# Tuning a minibinder against a DUF1214 domain

The target is a DUF1214 domain-containing protein from Actinomycetes, and the sequence may cover just one of its domains. The site is a group of strands bearing aromatic and polar side chains, bordered by loops. All structures and binding verdicts here are computed predictions, untested by experiment.

Target sequence: MAYSQIYINPATEAVYPVCETDHLGRSLTGAHNYSITFAPDDLPPAEHFWSLTMYHRRGLLCDNVIGRHAITDRTPGLEVNDDGTLALLLQHARPSSAANWLPCPPGEFRVMLRLYGPRDLSWSPPAIVRVG

Starting binder, 69 residues: LISRLIKKFNLKKMSQKEFLVFDNLLSFVGKPPRSENEKIELIKLMKKYPKITDEFINEFFKIKKELRQ

Predicted complex (target, then binder):
């Protein structure tokens, strides 16, 4: 019981949604390929910045062939689709274009979306969809 | 505290590795207790990148001192 030093984190400064399942409630695993897709005017509403960080299910960062542990609003070279959407690829296997690839381990994984200075506390991240 | 830390650092000039460390240190400041594995990873990052870590810790305690006053 730790509360003589209560850690108060007002949501107006930062929020940290964590996702361990796809849109059908199945565990995220590198045996499959996934995407998380943001509409063109629905990127995470963060005054300062946002980041999407890949973790092993148990909370360790994942070494990978391209050295990418996170995608953020400052990640260079992200590619948008013709309809303006941004699809980030959560998979262990290298996709044909690595620009939007956030590599995961071969086993179970989770992601943490961090928003610093959230502008809309009712905003929710898009579901992670299994695509293969 | 988070907004003050962000204003003290020039995020546009950070390398991708420095930004990873900054993001993780910042999330630890603003998030309730983390899992043991997340703490282990933070410590590994802090040891691997001591320059940005020391700068962050210095600014963190400066801000904490200012807020106490």
């Amino acid at each position: 019981m730790a509360y003589s030093q209560i850690y108060i984190n007002p949501a107006t400064e930062a929020v940290y949604p964590v996702c361990e399942t796809d849109h059908l409630g199945r565990s995220l695993t590198g045996a499959h390929n996934y995407s998380i897709t943001f509409a063109p005017d629905d990127l995470p509403p963060a005054e300062h910045f946002w980041s999407l960080t890949m973790y092993h299910r148990r909370g360790l960062l994942c070494d990978n062939v391209i050295g990418r542990h996170a995608i953020t609003d400052r990640t260079p070279g992200l590619e948008v689709n013709d309809d303006g959407t941004l699809a980030l690829l959560l998979q262990h296997a290298r996709p044909s274009s690595a620009a939007n690839w956030l590599p995961c381990p071969p086993g179970e994984f989770r992601v943490m979306l961090r928003l610093y200075g959230p502008r809309d506390l009712s905003w929710s991240p898009p579901a992670i969809v299994r695509v293969g | 505290l988070i907004s003050r830390l962000i204003k003290k650092f020039n995020l546009k000039k950070m390398s991708q590795k420095e930004f990873l460390v900054f993001d993780n240190l910042l999330s630890f400041v603003g998030k309730p207790p983390r899992s043991e594995n997340e703490k282990i990873e933070l410590i590994k990052l802090m040891k691997k990148y001591p320059k940005i870590t020391d700068e962050f810790i210095n600014e963190f305690f400066k801000i904490k001192k200012e807020l106490r006053q």

The binder's first helix lies by target Glu13 and His48, its second crosses target Phe49, Arg114 and Tyr116, and its third meets the target loop from Arg58 to Leu61. Each design mutates the running best, initially the starting binder.

## Around target Arg114 and His48

The first design pairs Lys17→Glu with Arg34→Trp. Binder Lys17 has no lasting contact, while Arg34 sits near the like charge of target Arg114. Predicted verdict: an equivalent binder, not kept. Neither new residue settles against the target, so removing the possible repulsion brings no visible benefit in this pairing.

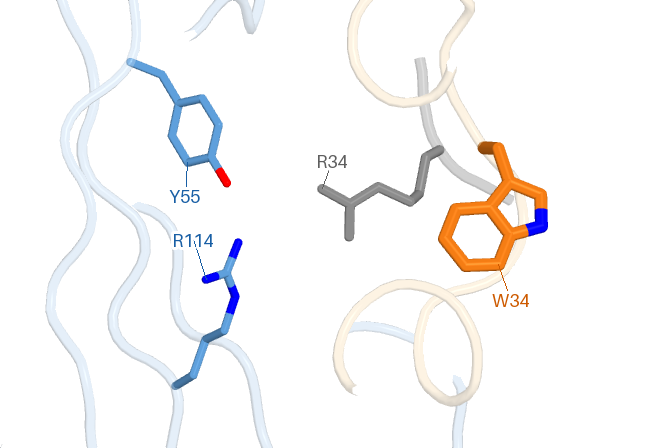
Arg34→Trp near target Tyr55 and Arg114, with the old side chain gray, the new one orange and target residues blue. These views use one predicted model apiece and draw its polar contacts as dashes; the text counts only contacts that most of the models share.

Ile6→Leu changes a residue resting against target His48, Phe49 and Tyr116. Interaction with the target is predicted to be essentially unaffected, and Ile6 stays. Leucine keeps His48 and Phe49 but loses Tyr116; a similarly sized hydrocarbon apparently serves about as well.

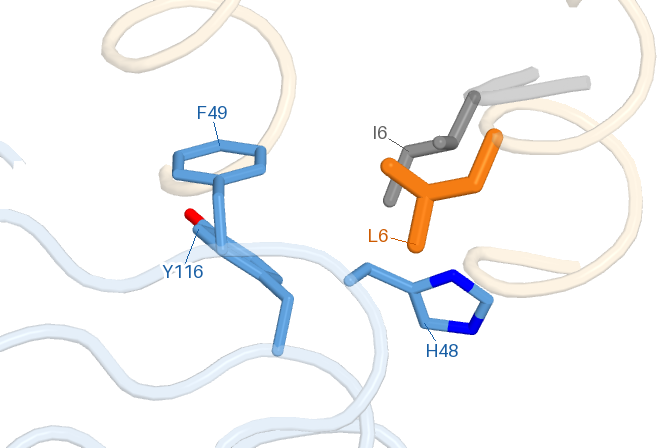
Ile6→Leu beside target His48, Phe49 and Tyr116.

Asn24→Leu replaces a hydrogen-bond partner of target Tyr55. This form is predicted to grip more tightly and becomes the running best. Leu24 only grazes target Tyr55, Leu61 and Arg114, while binder Gln16 gains a hydrogen bond to the target's Arg74 backbone and contact with Pro76. The old bond is evidently dispensable, and leucine's preference for helices may help.

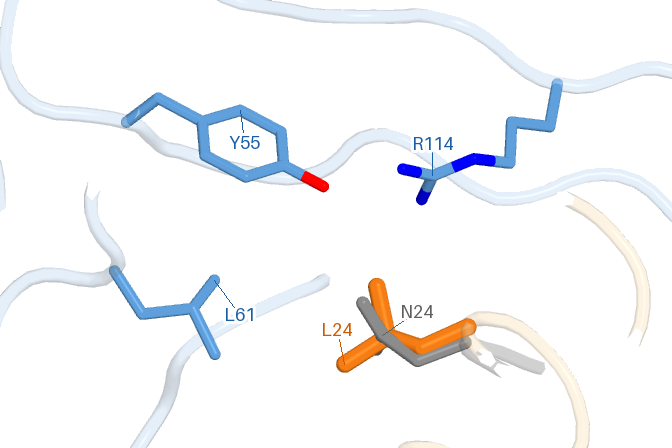
Asn24→Leu among target Tyr55, Leu61 and Arg114.

## The face around target Phe49 and Tyr116

Ile2→Tyr comes with Leu26→Arg. Binder Ile2 bonds through its backbone to target Glu13 and leans on Tyr116; Leu26 lies against target Phe49 and Tyr116. The prediction is a large regression, with no reliable placement of the binder. A charge between aromatic rings is a plausible cause, though the bulkier Tyr2 could contribute.

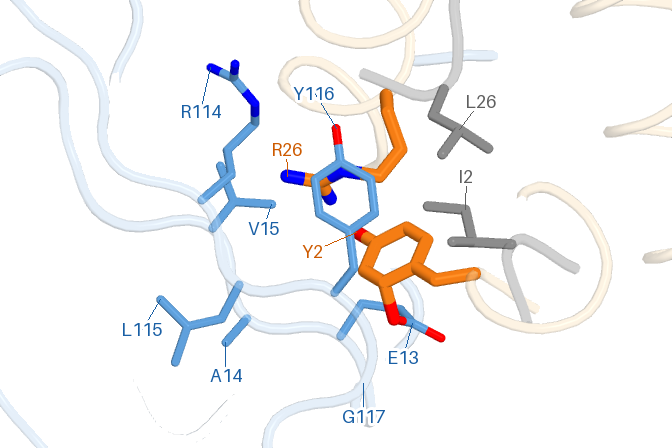
Ile2→Tyr and Leu26→Arg, with target residues including Glu13, Arg114 and Tyr116.

Next are Gln16→Ser, Asp23→Met and Pro32→Gly. Binder Gln16 touches target Arg74 and Pro76, and Pro32 has no stable partner. Asp23 contacts target Phe49, hydrogen-bonds to Ser51 and Tyr116, and forms a salt bridge with Arg114. Predicted verdict: a severely impaired binder, without a trustworthy bound position. Losing the polar network of Asp23 is the main suspect, but this design cannot separate the mutations.

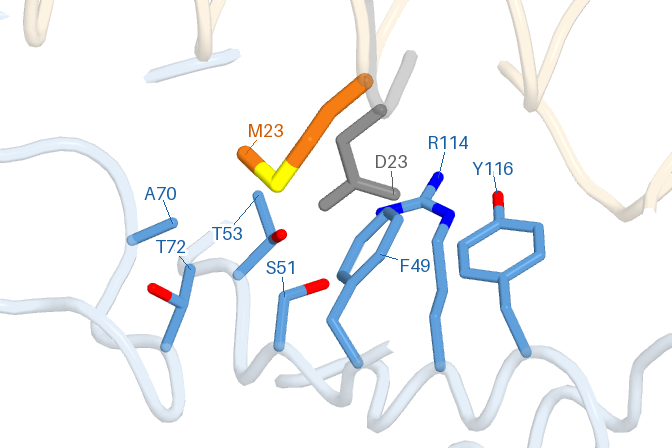
Asp23→Met, with target residues including Ser51, Arg114 and Tyr116.

Leu1→Phe, Phe19→Met and Leu20→Ser follow together. Binder Leu1 brushes target Glu13, Phe19 nestles against target Phe49, Thr72 and Arg74, and Leu20 meets target His69. Binding is predicted to be strongly disfavoured, and no convincing complex emerges. Losing both a ring and a leucine probably strips useful nonpolar surface from the second helix.

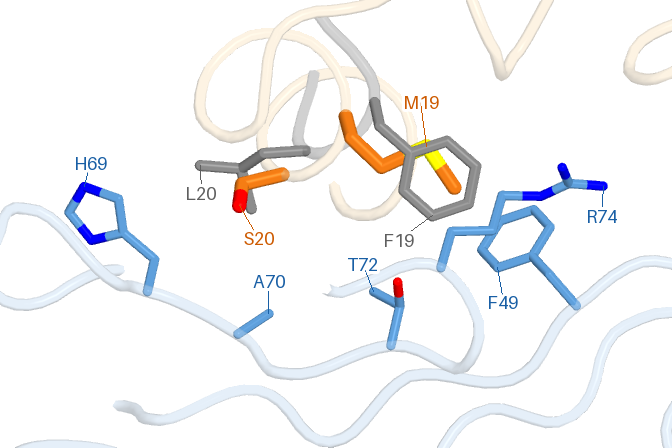
Phe19→Met and Leu20→Ser, with target residues including Phe49, His69 and Arg74.

Leu26→Phe alone alters the contact with target Phe49 and Tyr116. This form is predicted to grip far less tightly, and its position is uncertain. Since phenylalanine is also hydrophobic, shape seems to matter: a rigid ring may not fit where leucine does.

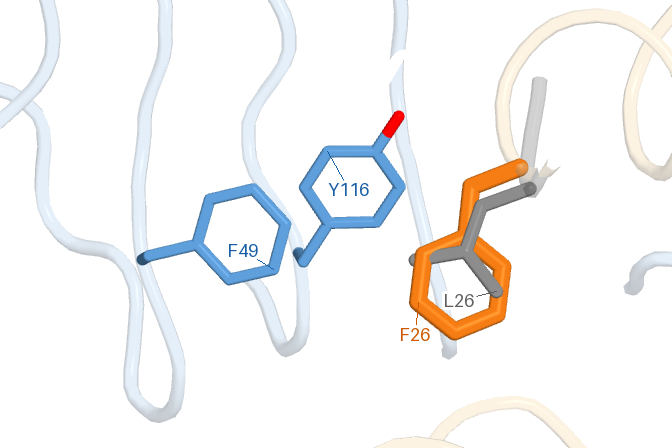
Leu26→Phe beside target Phe49 and Tyr116.

Phe19→Lys exchanges the ring lying on target Phe49, Thr72 and Arg74. The modelled result is a steep regression, with no dependable binding geometry. Lysine offers no flat packing face and would bring positive charge toward Arg74. The methionine variant, though confounded, also fits a need for the ring.

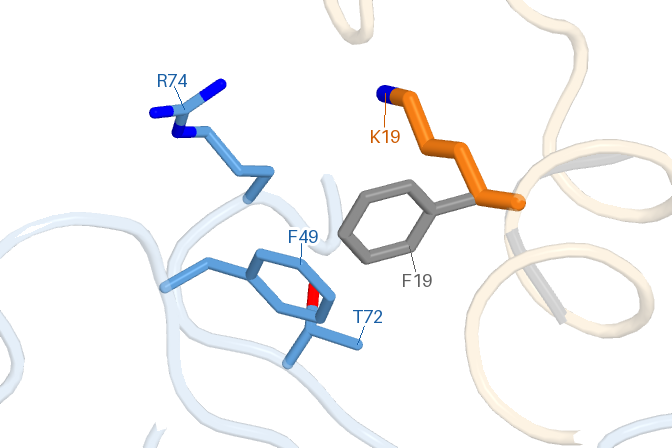
Phe19→Lys beside target Phe49, Thr72 and Arg74.

Asp23→Met now appears alone, at the residue linking target Ser51, Arg114 and Tyr116. Predicted verdict: a badly impaired binder that cannot be placed with confidence. This mutation is therefore enough to account for the earlier triple's result. Methionine presumably cannot satisfy the polar groups that the carboxylate engages.

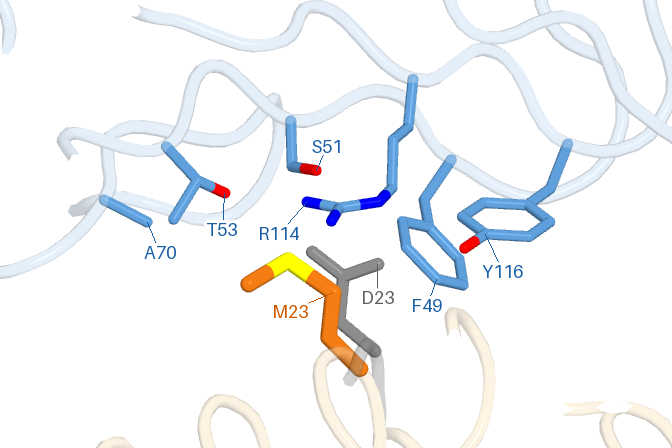
Asp23→Met, with target residues including Phe49, Ser51, Arg114 and Tyr116.

Leu11→Tyr changes a loop residue that touches target Phe49 and bonds through its backbone to Arg74. Interaction is predicted to be favoured, making this the running best. Tyr11 keeps both contacts, lies against Arg74 and hydrogen-bonds to the target's His48 backbone. Binder Met14 gains a backbone bond to Arg74, while Gln16 leaves target Pro76. Tyrosine likely suits this edge by combining a packing ring with a hydroxyl.

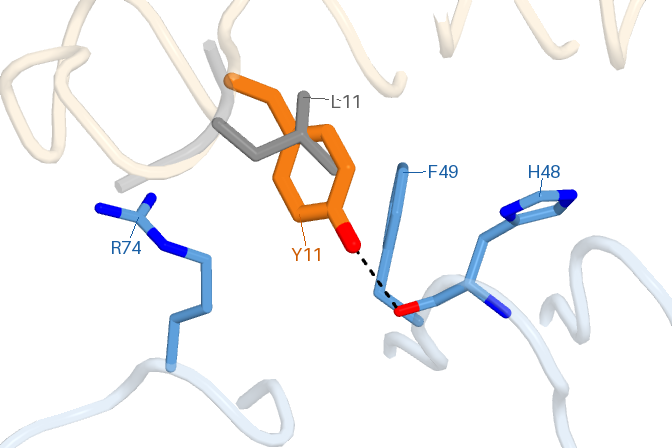
Leu11→Tyr beside target His48, Phe49 and Arg74.

Ile6→Glu, Lys12→Arg and Leu26→Asp arrive together. Binder Ile6 touches target His48 and Tyr116, Lys12 bonds through its backbone to target Arg74, and Leu26 covers target Phe49 and Tyr116. The predicted grip is much weaker, with no credible docking. Burying carboxylates against the aromatic patch is probably costly, although no single mutation can be blamed.

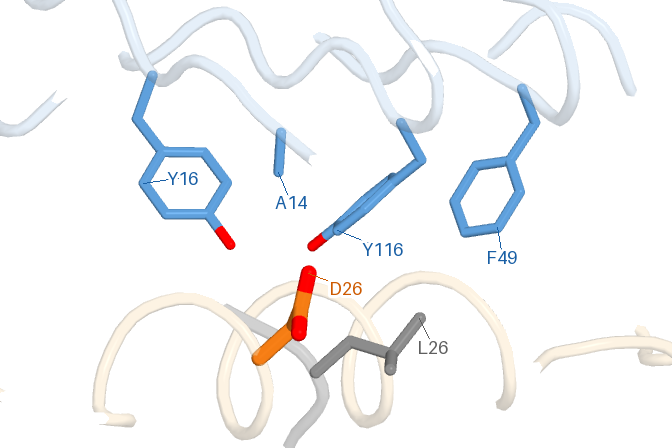
Leu26→Asp laid onto the earlier design's pose, with target Ala14, Tyr16, Phe49 and Tyr116.

## The rim: target Glu13, Tyr16 and Leu60

Ser3→Asp is paired with Pro32→Leu. Binder Ser3 skims target Glu13, and Pro32 makes no persistent contact. The prediction is a regression from the running best. Asp3 presses against the like-charged Glu13, Leu32 finds no partner, and the binder shifts, losing its Met14 bond to target Arg74 and Leu20 contact with target His69. Charge repulsion or a loosened loop could be responsible.

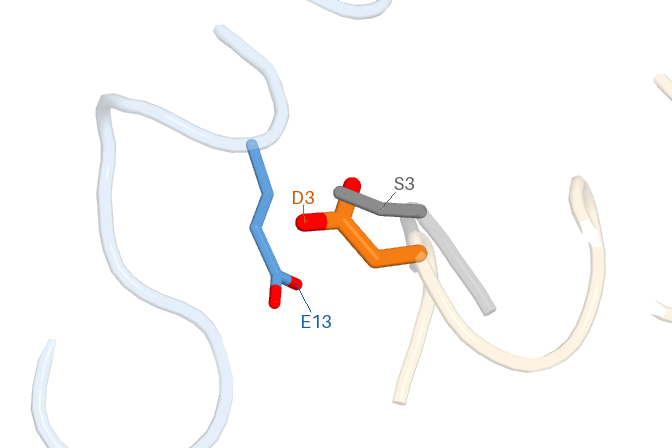
Ser3→Asp beside target Glu13.

Lys17→Gly accompanies Glu41→Gly. Binder Lys17 is free of the target, while Glu41 rests on target Leu60 and Leu61. Predicted verdict: an improved binder, and both mutations are carried forward. Gly17 remains free and Gly41 hardly reaches Leu61, but binder Ile40 now meets Leu60. Binder Ser27 gains a hydrogen bond to target Arg114 as Asp23 loses its salt bridge there. Removing an acid from beside the leucines may let the third helix settle, though neither mutation is isolated.

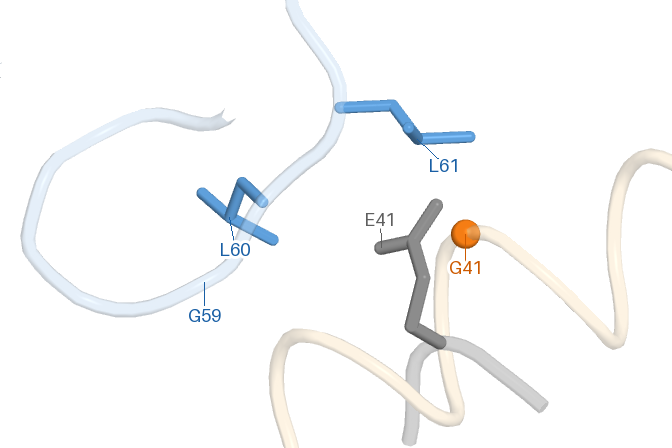
Glu41→Gly beside target Gly59, Leu60 and Leu61.

Ser3→Asp returns with Lys8→Arg and Lys31→Gly. Binder Ser3 and Lys31 lightly touch target Glu13 and Tyr7 respectively; Lys8 has no regular partner. Binding is predicted to be favoured, and this becomes the running best. Asp3 again lies against Glu13, Arg8 stays unengaged, and Gly31 grazes target Tyr16, on which binder Pro32 now packs. Glycine may help the loop bring proline to that ring. Asp3 is tolerated here, which makes Pro32→Leu the likelier cause of the earlier regression.

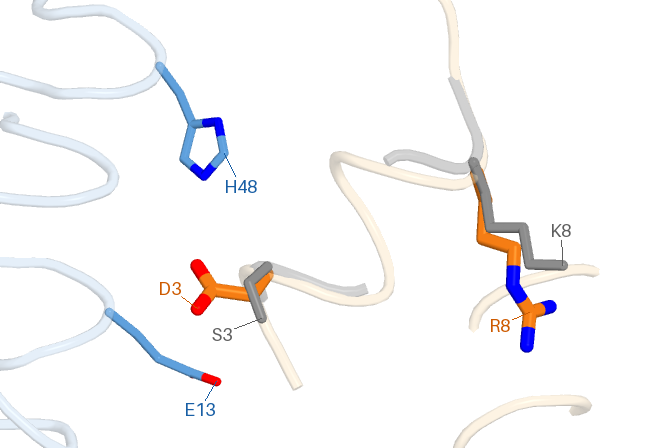
Ser3→Asp and Lys8→Arg, with target Glu13 and His48.

Val21→Leu alters a residue with no sustained target contact. This form is predicted to grip about as tightly and is set aside. Leu21 also stays clear of the target, which probably explains the indifference. The Asp23 salt bridge with target Arg114 returns, while a few peripheral contacts lapse.

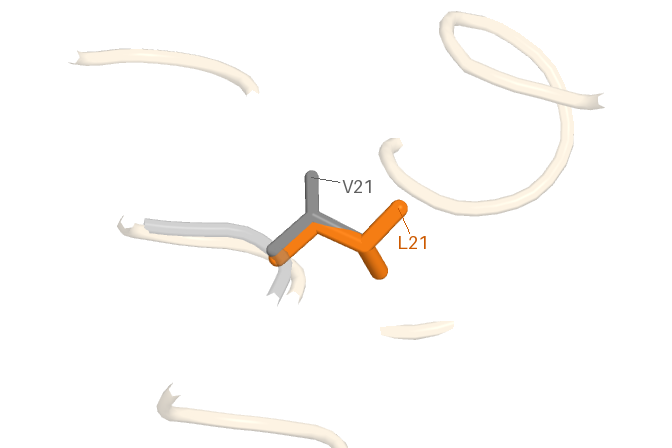
Val21→Leu, with no target residue near enough to draw.

Val21→Leu is then combined with Arg34→Phe. Binder Val21 is unengaged, and Arg34 lies on target Met112, near Arg114. The prediction is no real change, so the running best stands. Phe34 only brushes target Leu60, and gains by binder Leu20 and Leu24 on the target's Leu60–Leu61 pair may offset contacts lost by binder Asn37. As with tryptophan, a ring at position 34 finds no firm seat.

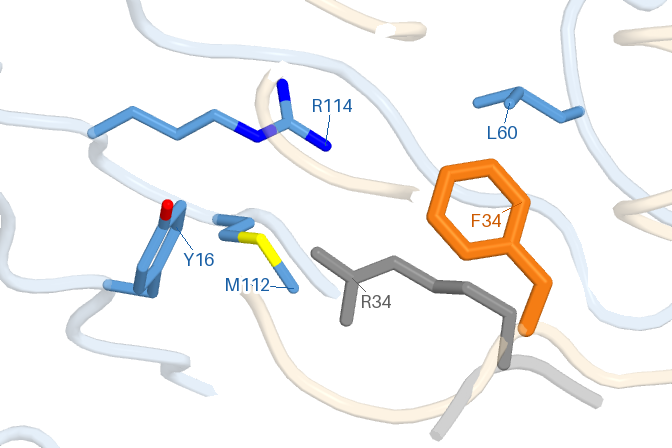
Arg34→Phe among target Tyr16, Leu60, Met112 and Arg114.

## Beside target His48

Ile6→Phe enlarges the residue touching target His48 and Tyr116. Predicted verdict: an impaired binder, not kept. Phe6 holds both contacts and adds target Phe49, while binder Asp3 slips off target Glu13. The contacts do not clearly explain the decline; the ring may crowd a space that accepts leucine.

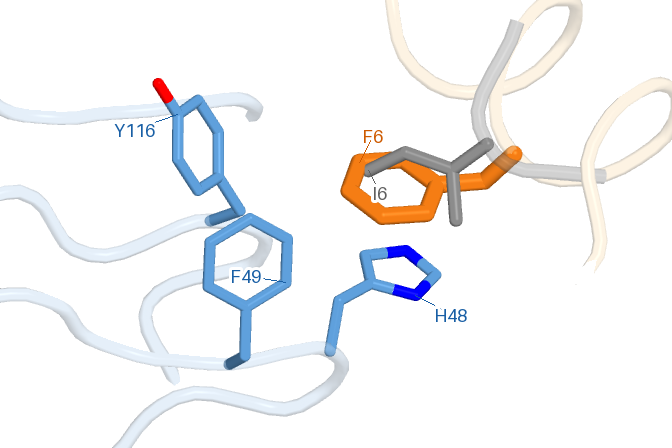
Ile6→Phe beside target His48, Phe49 and Tyr116.

## What the target wants

The overall best carries Ser3→Asp, Lys8→Arg, Leu11→Tyr, Lys17→Gly, Asn24→Leu, Lys31→Gly and Glu41→Gly. It is predicted to bind far better than the starting binder, with a confidently modelled interface.

Final binder: LIDRLIKRFNYKKMSQGEFLVFDLLLSFVGGPPRSENEKIGLIKLMKKYPKITDEFINEFFKIKKELRQ

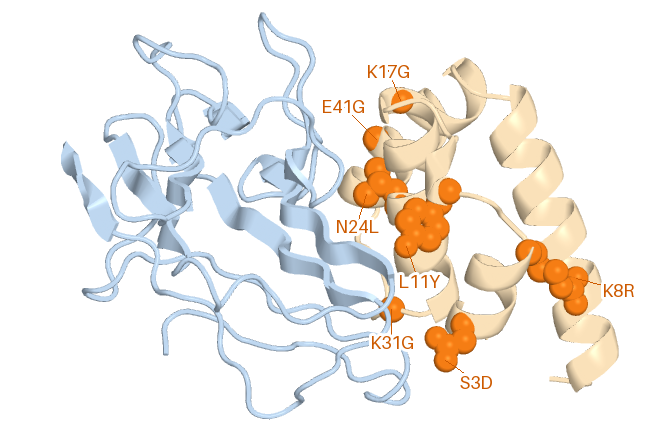
The final complex, with the target pale blue, the binder pale orange and side chains that differ from the start as orange spheres.

The predictions favour a closely fitted core on target Phe49 and Tyr116: phenylalanine at binder position 19, leucine at 26, and aspartate at 23 to hydrogen-bond with target Ser51 and Tyr116. That aspartate's salt bridge to target Arg114 appears optional. Binder position 6 suits isoleucine or leucine, and position 11 a tyrosine that reaches the target's His48 backbone.

At the rim, they favour leucine at binder position 24 and, less certainly because these were never changed alone, glycine at 31 and 41 with Pro32 retained. Positions 21 and 34 show little preference among the residues tried. The changes to avoid are phenylalanine at 6 or 26, lysine at 19, methionine at 23 and, probably, any charge at 26.